# A helical minibinder on the Hint domain-containing protein

A lone tyrosine, ringed by arginines, is the most distinctive feature of this site on the Hint domain-containing protein from Paracoccaceae. It offers a flat aromatic face, while its neighbors offer positive charge. A few small hydrophobic side chains and some exposed strand backbone complete the surface. A binder here needs both greasy contact and well-placed acids.

Structures and outcomes alike are computed, and nothing here has been measured in a laboratory.

Target sequence: MPTQTLDAATGIALGTWVMTLQGALPVEFLAAGDRVITRSGARVLRGITVSVLRDVDVVEVAPGALGHDRPERQLQLPAGQKVLVRDWRAQALYGAREAMVPVARLVDGEFLRETRAAELRLFRLVFDAPEVIYADGVELICQPEQVTA

Starting minibinder, the first baseline: SEFLKYLDNFDPDNFDEKEFLKKAKELSSKEDYEYVKELIEVRKKGIDKKKLKKMFKKLSDDQYELMANVIVKVYFDENFWDYIDIMMEARQ

Structure prediction before any mutation:
């Protein structure tokens, strides 16, 4: 039985809507060659890695929990997934206009709550470079897990 | 397009409206420039949702991509999500 490295759990859940040049689409409808809208502009999706994880820590993000009525609906993210914060948290907690942080660090027990999922199907979008996508109105970083150096 | 290449290297922290519009005028067709100009002016004057919805429905695929790039690269204010919503509606 292989040992799983849990610090690398990232991605977006089945049914999450991603902004593309063809409109918002469920992540399971995306394919290589699609033009995804990122903070860098439109970028070509090179591929998608799908993983099924069991007994994984997740953060449930309530609608509106990240400001500007976002996310538009409840969003479930693996605890290590980094999100961009641009609301009061960025200045108050990090002294910056914006900050990219693991979603687990934003847990407050009310609007962002830790829980455990028995099973989670995760999609990781692969681009030529690290990109920030818009998933149900939340800015999420997509980057391959790279060894340091 | 030439302006899209300029946007790829654009640093939003150094946004200067006059310089941005000068580059848009130099590197875009007249029609594309006028769309960019209108979007940037709304940033100062407040959003007119009906006008923007009409504008977005007229865009070619290339123009839509251009406007999407401008919105994500230079819009960092409370109106951002209104632009996103209008942009996504135009492709439904």
């Amino acid at each position: 039985m292989p040992t799983q490295t849990l610090d690398a759990a990232t991605g977006i859940a089945l049914g999450t809507w991603v902004m593309t040049l063809q409109g918002a689409l469920p992540v399971e409808f995306l394919a290589a060659g699609d033009r995804v809208i990122t903070r860098s502009g439109a970028r070509v999706l090179r591929g998608i890695t799908v993983s099924v994880l069991r007994d994984v820590d997740v953060v449930e993000v309530a609608p509106g929990a990240l400001g500007h009525d976002r996310p538009e609906r409840q969003l479930q993210l693996p605890a290590g997934q980094k999100v961009l914060v641009r609301d009061w948290r960025a200045q108050a907690l990090y002294g910056a206009r914006e900050a990219m942080v693991p979603v687990a660090r934003l847990v407050d027990g009310e609007f962002l709550r830790e829980t455990r999922a028995a099973e989670l199907r995760l999609f990781r979008l692969v681009f030529d470079a690290p990109e920030v996508i818009y998933a149900d109105g939340v800015e999420l970083i997509c980057q391959p897990e790279q060894v340091t150096a | 397009s030439e302006f899209l290449k300029y946007l790829d290297n654009f640093d939003p922290d150094n946004f200067d409206e006059k310089e941005f519009l000068k580059k848009a005028k130099e590197l875009s067709s007249k029609e594309d420039y006028e769309y960019v100009k209108e979007l940037i002016e709304v940033r100062k004057k407040g959003i007119d949702k009906k006008k923007l919805k009409k504008m977005f429905k007229k865009l070619s695929d290339d123009q839509y991509e251009l406007m999407a790039n401008v919105i994500v690269k230079v819009y960092f204010d409370e109106n951002f999500w209104d632009y996103i919503d209008i942009m996504m509606e135009a492709r439904q």

The tyrosine is target Tyr134. In the starting model, binder helices 5 and 6 cover most of the site. On helix 5, Tyr64 rests against target Leu21, Glu65 forms a salt bridge with target Arg35, and Asn69 hydrogen-bonds to the backbone of target Ala42. On helix 6, Trp81 spreads over target His68, Arg70, Tyr134 and Gly137, while Asp85 pairs with target Arg70. Nearer the binder's other end, Asp8 and Asp13 form salt bridges with target Arg43 and Arg97.

## 1. Tyr64→Thr, Asn69→Ala and Phe76→Tyr

Carrying Tyr64→Thr, Asn69→Ala and Phe76→Tyr, the binder is predicted to form a much weaker interaction with the target than the baseline does. The starting design remains the baseline.

Thr64 only grazes target Leu21, which Tyr64 covered. Ala69 cannot make the side-chain hydrogen bond that Asn69 made to the backbone of Ala42. In the loop before helix 6, residue 76 exchanges its contact with the Arg86 side chain for a hydrogen bond from its own backbone. The likely cost lies in the smaller side chains on helix 5, though the replacements are not separated.

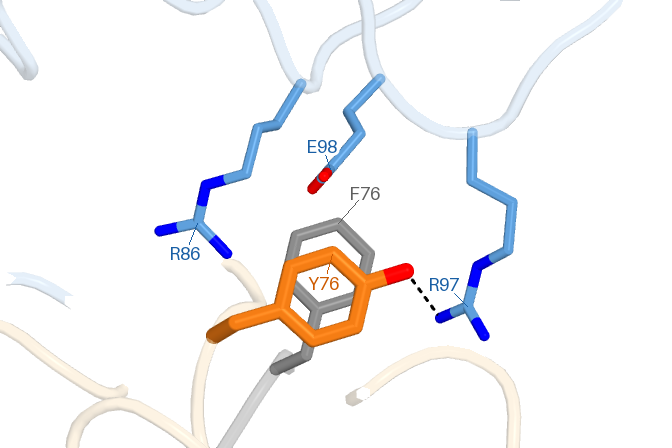
Phe76→Tyr near target Arg86, Arg97 and Glu98, with the old side chain in gray, the new one in orange and the target's residues in blue. Each close-up shows one of several predicted models, with close polar atoms joined by dashes; only those that persist from model to model count as bonds in the text.

## 2. Tyr64→Trp, Val72→Phe and Tyr75→Phe

Computed for Tyr64→Trp, Val72→Phe and Tyr75→Phe: far weaker binding to the target. The baseline is unchanged.

In the baseline, Tyr64 meets target Leu21 and Val72 sits between target Arg39 and Tyr134, while Tyr75 has no steady partner. The variant yields no trustworthy placement on the target, so its new contacts cannot be read. Added bulk on helix 5 may be hard to accommodate, but which replacement matters most remains open.

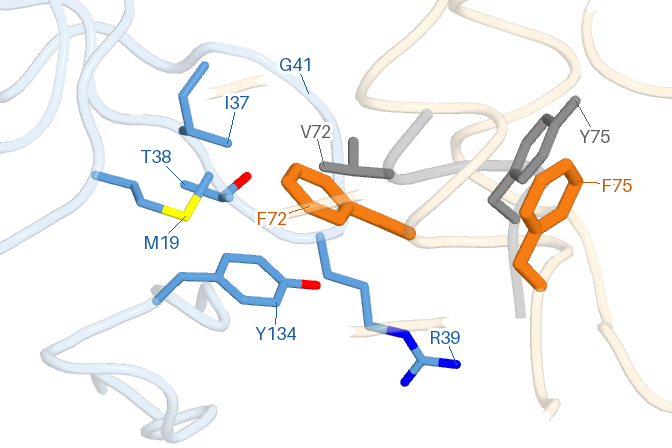
Val72→Phe and Tyr75→Phe near target Met19, Ile37, Thr38, Arg39, Gly41 and Tyr134.

## 3. Tyr64→His, Ile84→Tyr and Asp85→Glu

Relative to the baseline, Tyr64→His, Ile84→Tyr and Asp85→Glu are predicted to weaken the association with the target greatly. None is carried forward.

His64 still reaches target Leu21. On helix 6, Tyr84 keeps Ile84's contact with target Met19, adds Gly23, and hydrogen-bonds to the backbone of Thr20, Gly23 and Ala24. Glu85, however, loses the salt bridge that Asp85 made with target Arg70. That loss may outweigh the gains: glutamate has the same charge as aspartate, but a longer side chain.

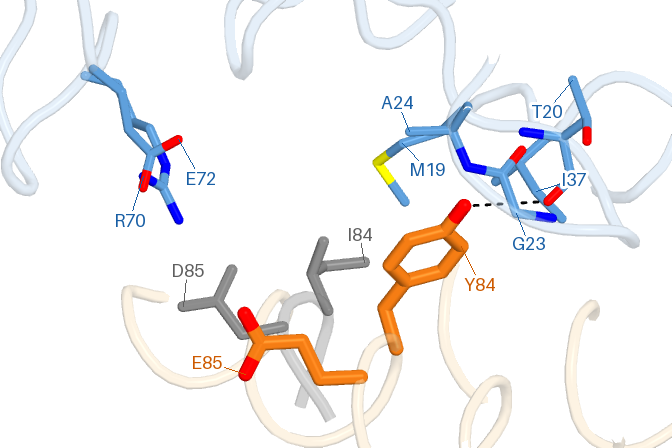
Ile84→Tyr and Asp85→Glu near target Met19, Thr20, Gly23, Ala24, Ile37, Arg70 and Glu72.

## 4. Pro12→Gln

Carrying Pro12→Gln, the binder is predicted to form an interaction with the target that about matches the baseline's. The baseline keeps its proline.

Pro12 lies in the loop after helix 1 and has no steady target contact. Gln12 reaches only the fringe of target Arg39 and Arg86. Nearby, contact with Arg86 passes from Phe76 to Tyr75. A polar, uncharged side chain at the edge probably adds little, which fits the flat result.

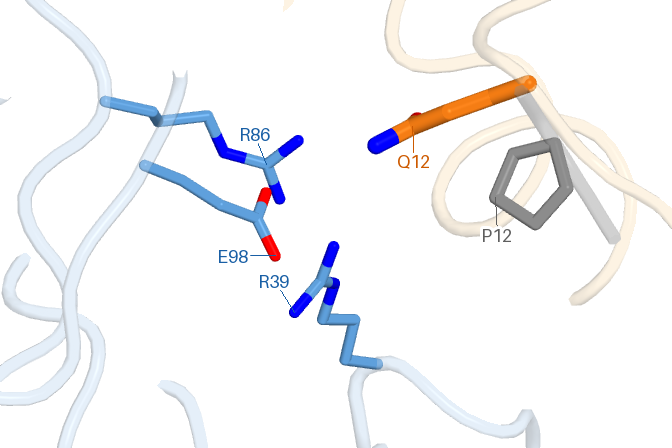
Pro12→Gln near target Arg39, Arg86 and Glu98.

## 5. Phe76→Tyr, Trp81→Gln and Met87→Leu

Computed for Phe76→Tyr, Trp81→Gln and Met87→Leu: far weaker binding to the target. The baseline stands.

Tyr76 looks productive, with hydrogen bonds and close contact to target Arg39, Arg86 and Glu139. Gln81, by contrast, gives up Trp81's broad contact with His68, Arg70, Tyr134 and Gly137, and merely brushes Met19. Leu87 loses a marginal contact with Met19 and Ile37. The missing aromatic surface at position 81 is the likeliest cause, though this combination cannot prove it.

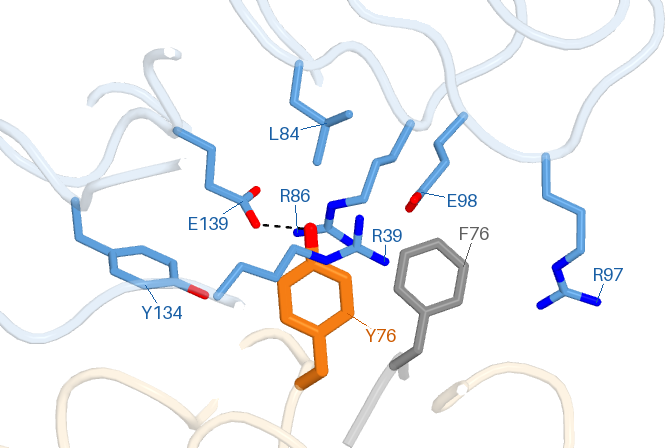
Phe76→Tyr near target Arg39, Leu84, Arg86, Arg97, Glu98, Tyr134 and Glu139.

## 6. Tyr64→Gly, Phe80→Lys and Arg91→Gln

Relative to the baseline, Tyr64→Gly, Phe80→Lys and Arg91→Gln are predicted to weaken the association with the target greatly. The baseline is retained.

Before the change, Tyr64 covers target Leu21, Phe80 lies against target Tyr134, and Arg91, near the end of helix 6, rests on target Gln22. Afterward the model offers no dependable arrangement of the two proteins. Two aromatic side chains are gone at once, a plausible reason for the loss, but their shares cannot be told apart.

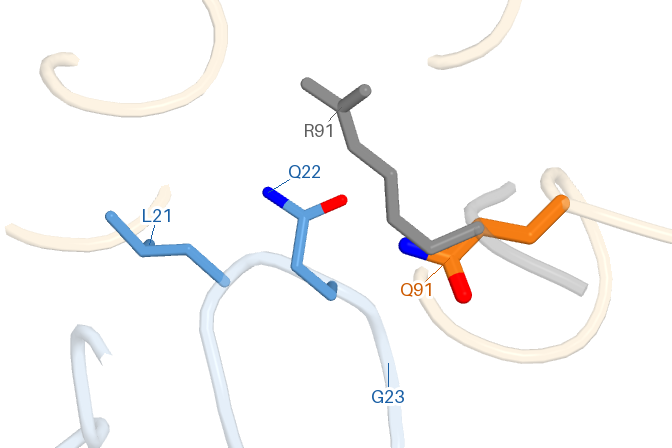
Arg91→Gln near target Leu21, Gln22 and Gly23, with the variant laid onto the earlier design's pose.

## 7. Asp13→Glu, Val72→Tyr and Trp81→Asp

Carrying Asp13→Glu, Val72→Tyr and Trp81→Asp, the binder is predicted to form a much weaker interaction with the target than the baseline does. The baseline does not move.

The residues replaced are Asp13, paired with target Arg97; Val72, lodged by Arg39 and Tyr134; and Trp81, spread across the center of the site. No reliable pose emerges to show what replaces these contacts. Aspartate cannot supply tryptophan's aromatic surface, which probably contributes, but the other two changes may also do harm.

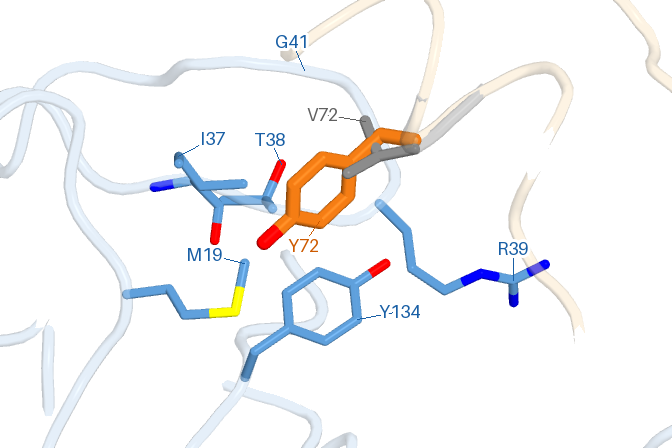
Val72→Tyr near target Met19, Ile37, Thr38, Arg39, Gly41 and Tyr134, with the variant laid onto the earlier design's pose.

## 8. Pro12→Gln, Glu41→Ala and Ile84→Met

Computed for Pro12→Gln, Glu41→Ala and Ile84→Met: tighter binding to the target. All three replacements enter the new baseline.

Gln12 still only skims target Arg39, and position 41, on helix 3, touches nothing on the target before or after. Met84 keeps Ile84's contact with target Met19 and extends it to Ile37, while Trp81 also gains Met19. Methionine's longer hydrophobic side chain is the likeliest source of the gain, especially as Pro12→Gln alone was neutral, but Ile84→Met is not tested by itself.

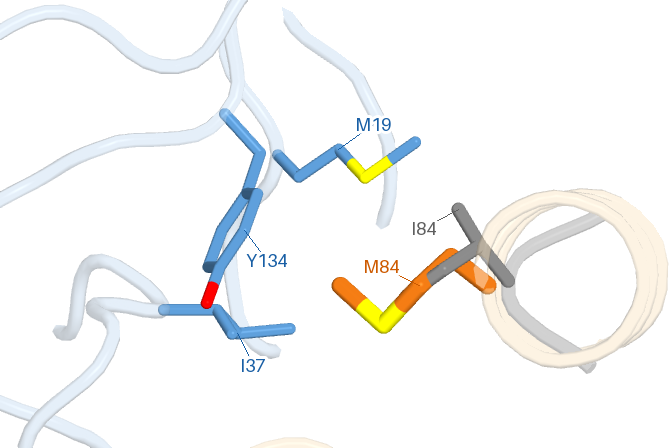
Ile84→Met near target Met19, Ile37 and Tyr134.

## 9. Lys58→Ala

Relative to the baseline, Lys58→Ala is predicted to leave the association with the target about the same. Lys58 is kept.

Position 58 is on helix 4, away from the interface, and neither lysine nor alanine has a steady target contact. Trp81 picks up target Val138 in this model, without a clear predicted benefit. The neutral outcome suits a site where the lost charge had no target partner.

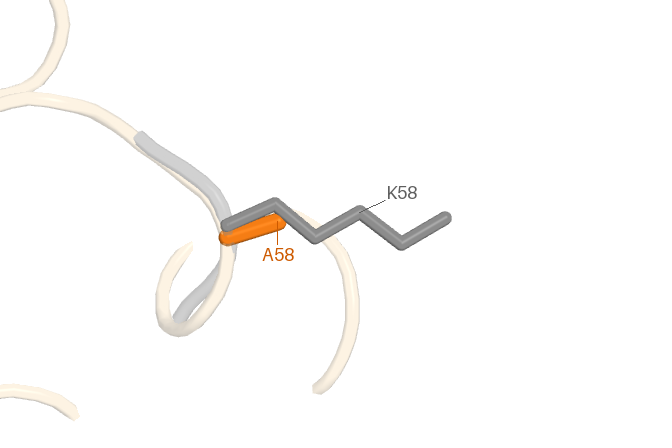
Lys58→Ala, where no target residue is close enough to be drawn.

## 10. Val72→Pro

Carrying Val72→Pro, the binder is predicted to form a plainly weaker interaction with the target than the baseline does. Val72 stays in the baseline.

This variant tests position 72 alone. Pro72 remains against target Arg39 but loses Tyr134, and neighboring Lys73 lets go of target Ser40. Proline fits poorly within a helix, so a local disturbance of helix 5 could explain both losses.

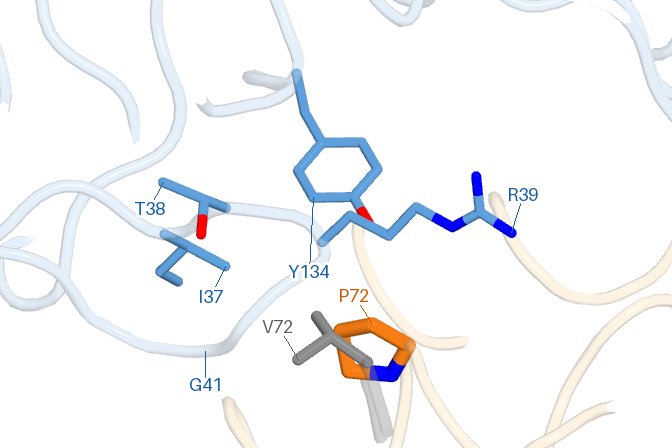
Val72→Pro near target Ile37, Thr38, Arg39, Gly41 and Tyr134.

## 11. Glu65→Tyr

Computed for Glu65→Tyr: far weaker binding to the target. The baseline keeps Glu65.

Here too a single replacement carries the whole effect. Tyr65 still lies against target Leu21 and Ala42, as Glu65 did, but the salt bridge with target Arg35 disappears. Because the hydrophobic contact survives, the missing negative charge is the natural inference for the large loss.

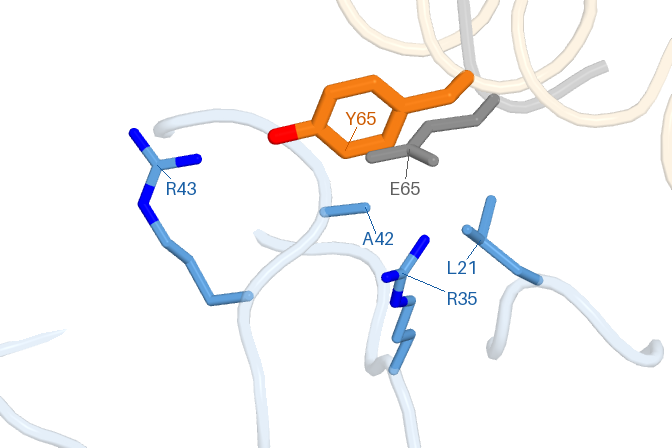
Glu65→Tyr near target Leu21, Arg35, Ala42 and Arg43.

## 12. Phe10→Tyr, Gln12→Pro and Glu78→Asp

Relative to the baseline, Phe10→Tyr, Gln12→Pro and Glu78→Asp are together predicted to leave the association with the target about the same. The baseline is not altered.

Residue 10 has no steady target contact in either form, and Pro12 gives up only Gln12's faint touch on Arg39. At the start of helix 6, Asp78 hydrogen-bonds to target His68, where Glu78 had only a light contact. Trp81 meanwhile leaves His68 and gains Val138. This exchange of partners may explain why no net gain appears.

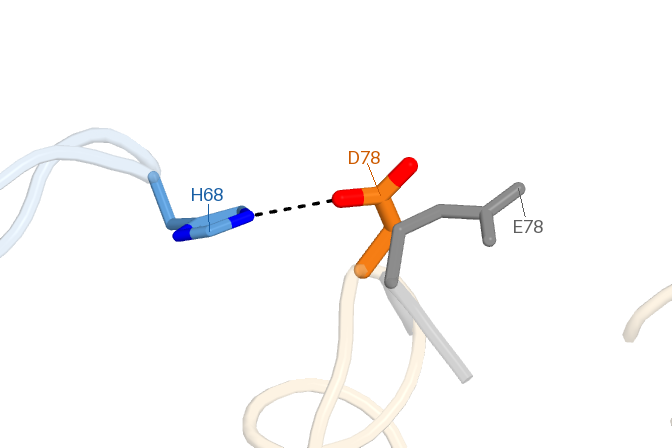
Glu78→Asp near target His68.

## 13. Phe10→Tyr, Lys57→Leu and Tyr75→Ile

Carrying Phe10→Tyr, Lys57→Leu and Tyr75→Ile, the binder is predicted to form an interaction with the target that about matches the baseline's. The baseline carries on without them.

None of these positions, in the loop after helix 1, on helix 4 and in the loop before helix 6, holds a steady target contact before or after. With no partner gained or lost, a neutral result is unsurprising.

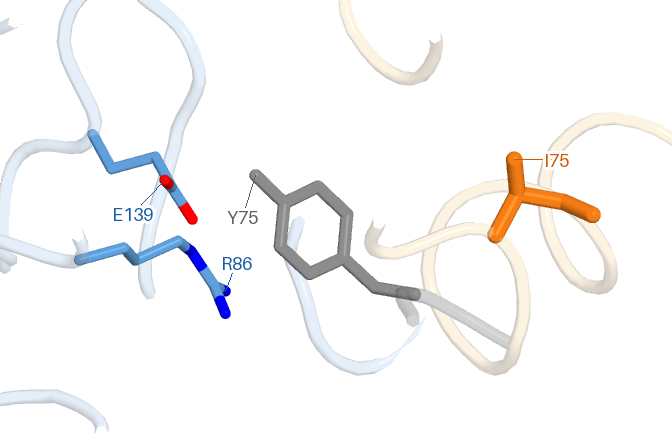
Tyr75→Ile near target Arg86 and Glu139.

## 14. Tyr75→Lys, Trp81→Ser and Met88→Tyr

Computed for Tyr75→Lys, Trp81→Ser and Met88→Tyr: far weaker binding to the target. The baseline is kept.

Lys75 brings positive charge close to target Arg39 and Arg86. Ser81 retains only faint contact with Met19 and Arg70, where Trp81 covered much of the site. Tyr88 gains a hydrogen bond to the backbone of Thr20 but gives up Met88's contacts with Met19 and Ala24. Asp85 also loses its salt bridge with Arg70. The small serine probably accounts for part of the loss, with the shares unresolved.

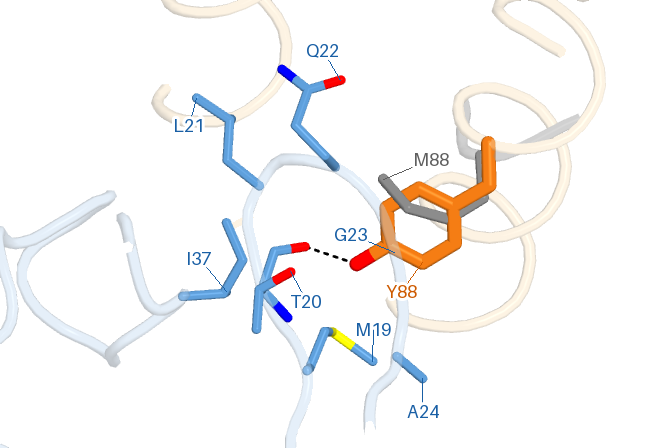
Met88→Tyr near target Met19, Thr20, Leu21, Gln22, Gly23, Ala24 and Ile37, with the old binder laid onto the new pose.

## 15. Glu65→Gln, Asn69→Ala and Asp85→Glu

Relative to the baseline, Glu65→Gln, Asn69→Ala and Asp85→Glu are predicted to weaken the association with the target greatly. The original residues remain.

The baseline uses Glu65 to pair with target Arg35, Asn69 to hydrogen-bond to the backbone of Ala42, and Asp85 to pair with Arg70. The variant has no credible docked arrangement, so the fate of each contact is unknown. Glutamine is polar but uncharged and cannot replace the salt bridge to Arg35, a likely part of the problem.

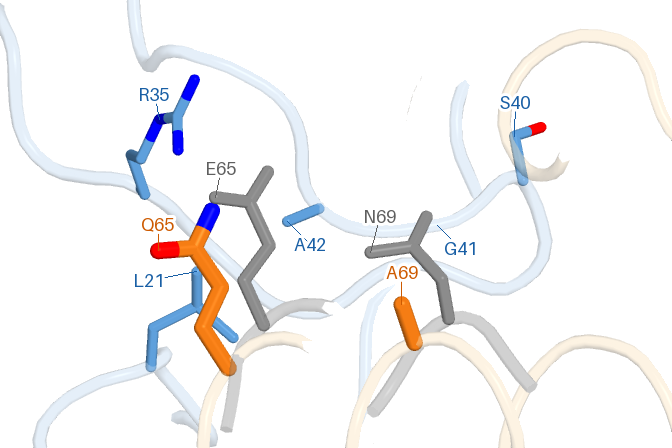
Glu65→Gln and Asn69→Ala near target Leu21, Arg35, Ser40, Gly41 and Ala42.

## 16. Tyr83→Ile

Carrying Tyr83→Ile, the binder is predicted to form a stronger interaction with the target than the baseline does. The replacement is adopted.

Position 83 is on helix 6, but neither tyrosine nor isoleucine touches the target steadily. The differences are among its neighbors: Asp82 gains a salt bridge with target Arg70, Asp77 meets His68, and Trp81 trades His68 for Val138. The added charge pairing could help, but the contacts do not show how residue 83 brings it about.

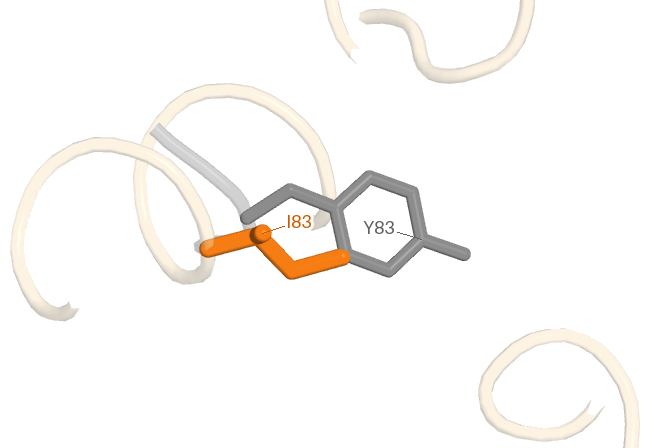
Tyr83→Ile, where no target residue is close enough to be drawn.

## The final design

The last baseline is the overall best. It differs from the start by Pro12→Gln, Glu41→Ala, Tyr83→Ile and Ile84→Met, and is predicted to bind far more strongly than the starting design.

Final design: SEFLKYLDNFDQDNFDEKEFLKKAKELSSKEDYEYVKELIAVRKKGIDKKKLKKMFKKLSDDQYELMANVIVKVYFDENFWDIMDIMMEARQ

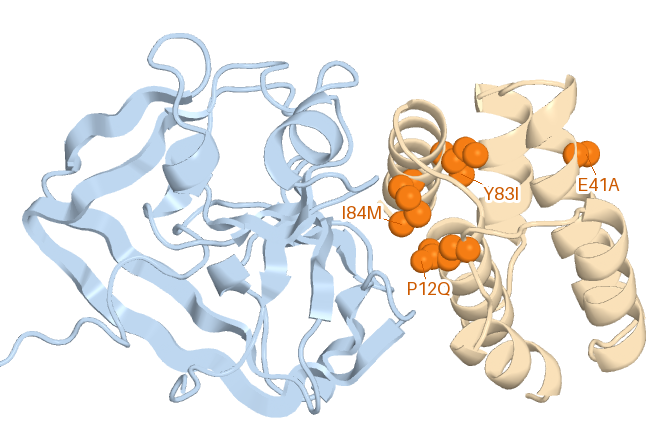
The whole final complex, with the target in pale blue, the binder in pale orange and the side chains that differ from the start as orange spheres.

## What this target wants from a binder

The predictions favor acids placed opposite the target's arginines. Position 65 gives the clearest case: Glu65 faces Arg35, and tyrosine alone there is costly even though it keeps the hydrophobic contact. Asp85 faces Arg70, and both variants with glutamate there fare much worse, though always alongside other changes. Asp13, opposite Arg97, is likewise best left alone on present evidence.

Around Tyr134, the predictions favor a broad aromatic side chain at position 81. Glutamine, aspartate and serine each appear there in much weaker variants, never in isolation. Phe80 also belongs to this patch, with only a combined lysine variant as evidence. Position 72 suits compact valine: proline alone is harmful, and phenylalanine and tyrosine appear only in failing combinations.

Toward Met19 and Ile37, a flexible hydrophobic side chain such as Met84 looks favorable, and Met88 supports it nearby. Tyr64 over Leu21 and Asn69 at the Ala42 backbone also merit keeping, although no variant isolates either.

Positions 10, 12, 57 and 58 tolerate the changes tried, as does position 75 when isoleucine replaces tyrosine, so they offer little leverage. Position 83 is a reminder that a residue without target contact can still matter. The main things to avoid are removing the acid at 65, shrinking the aromatic surface at 81, placing proline within helix 5, and adding positive charge beside the arginines, though this last caution rests on general chemistry and one combined variant.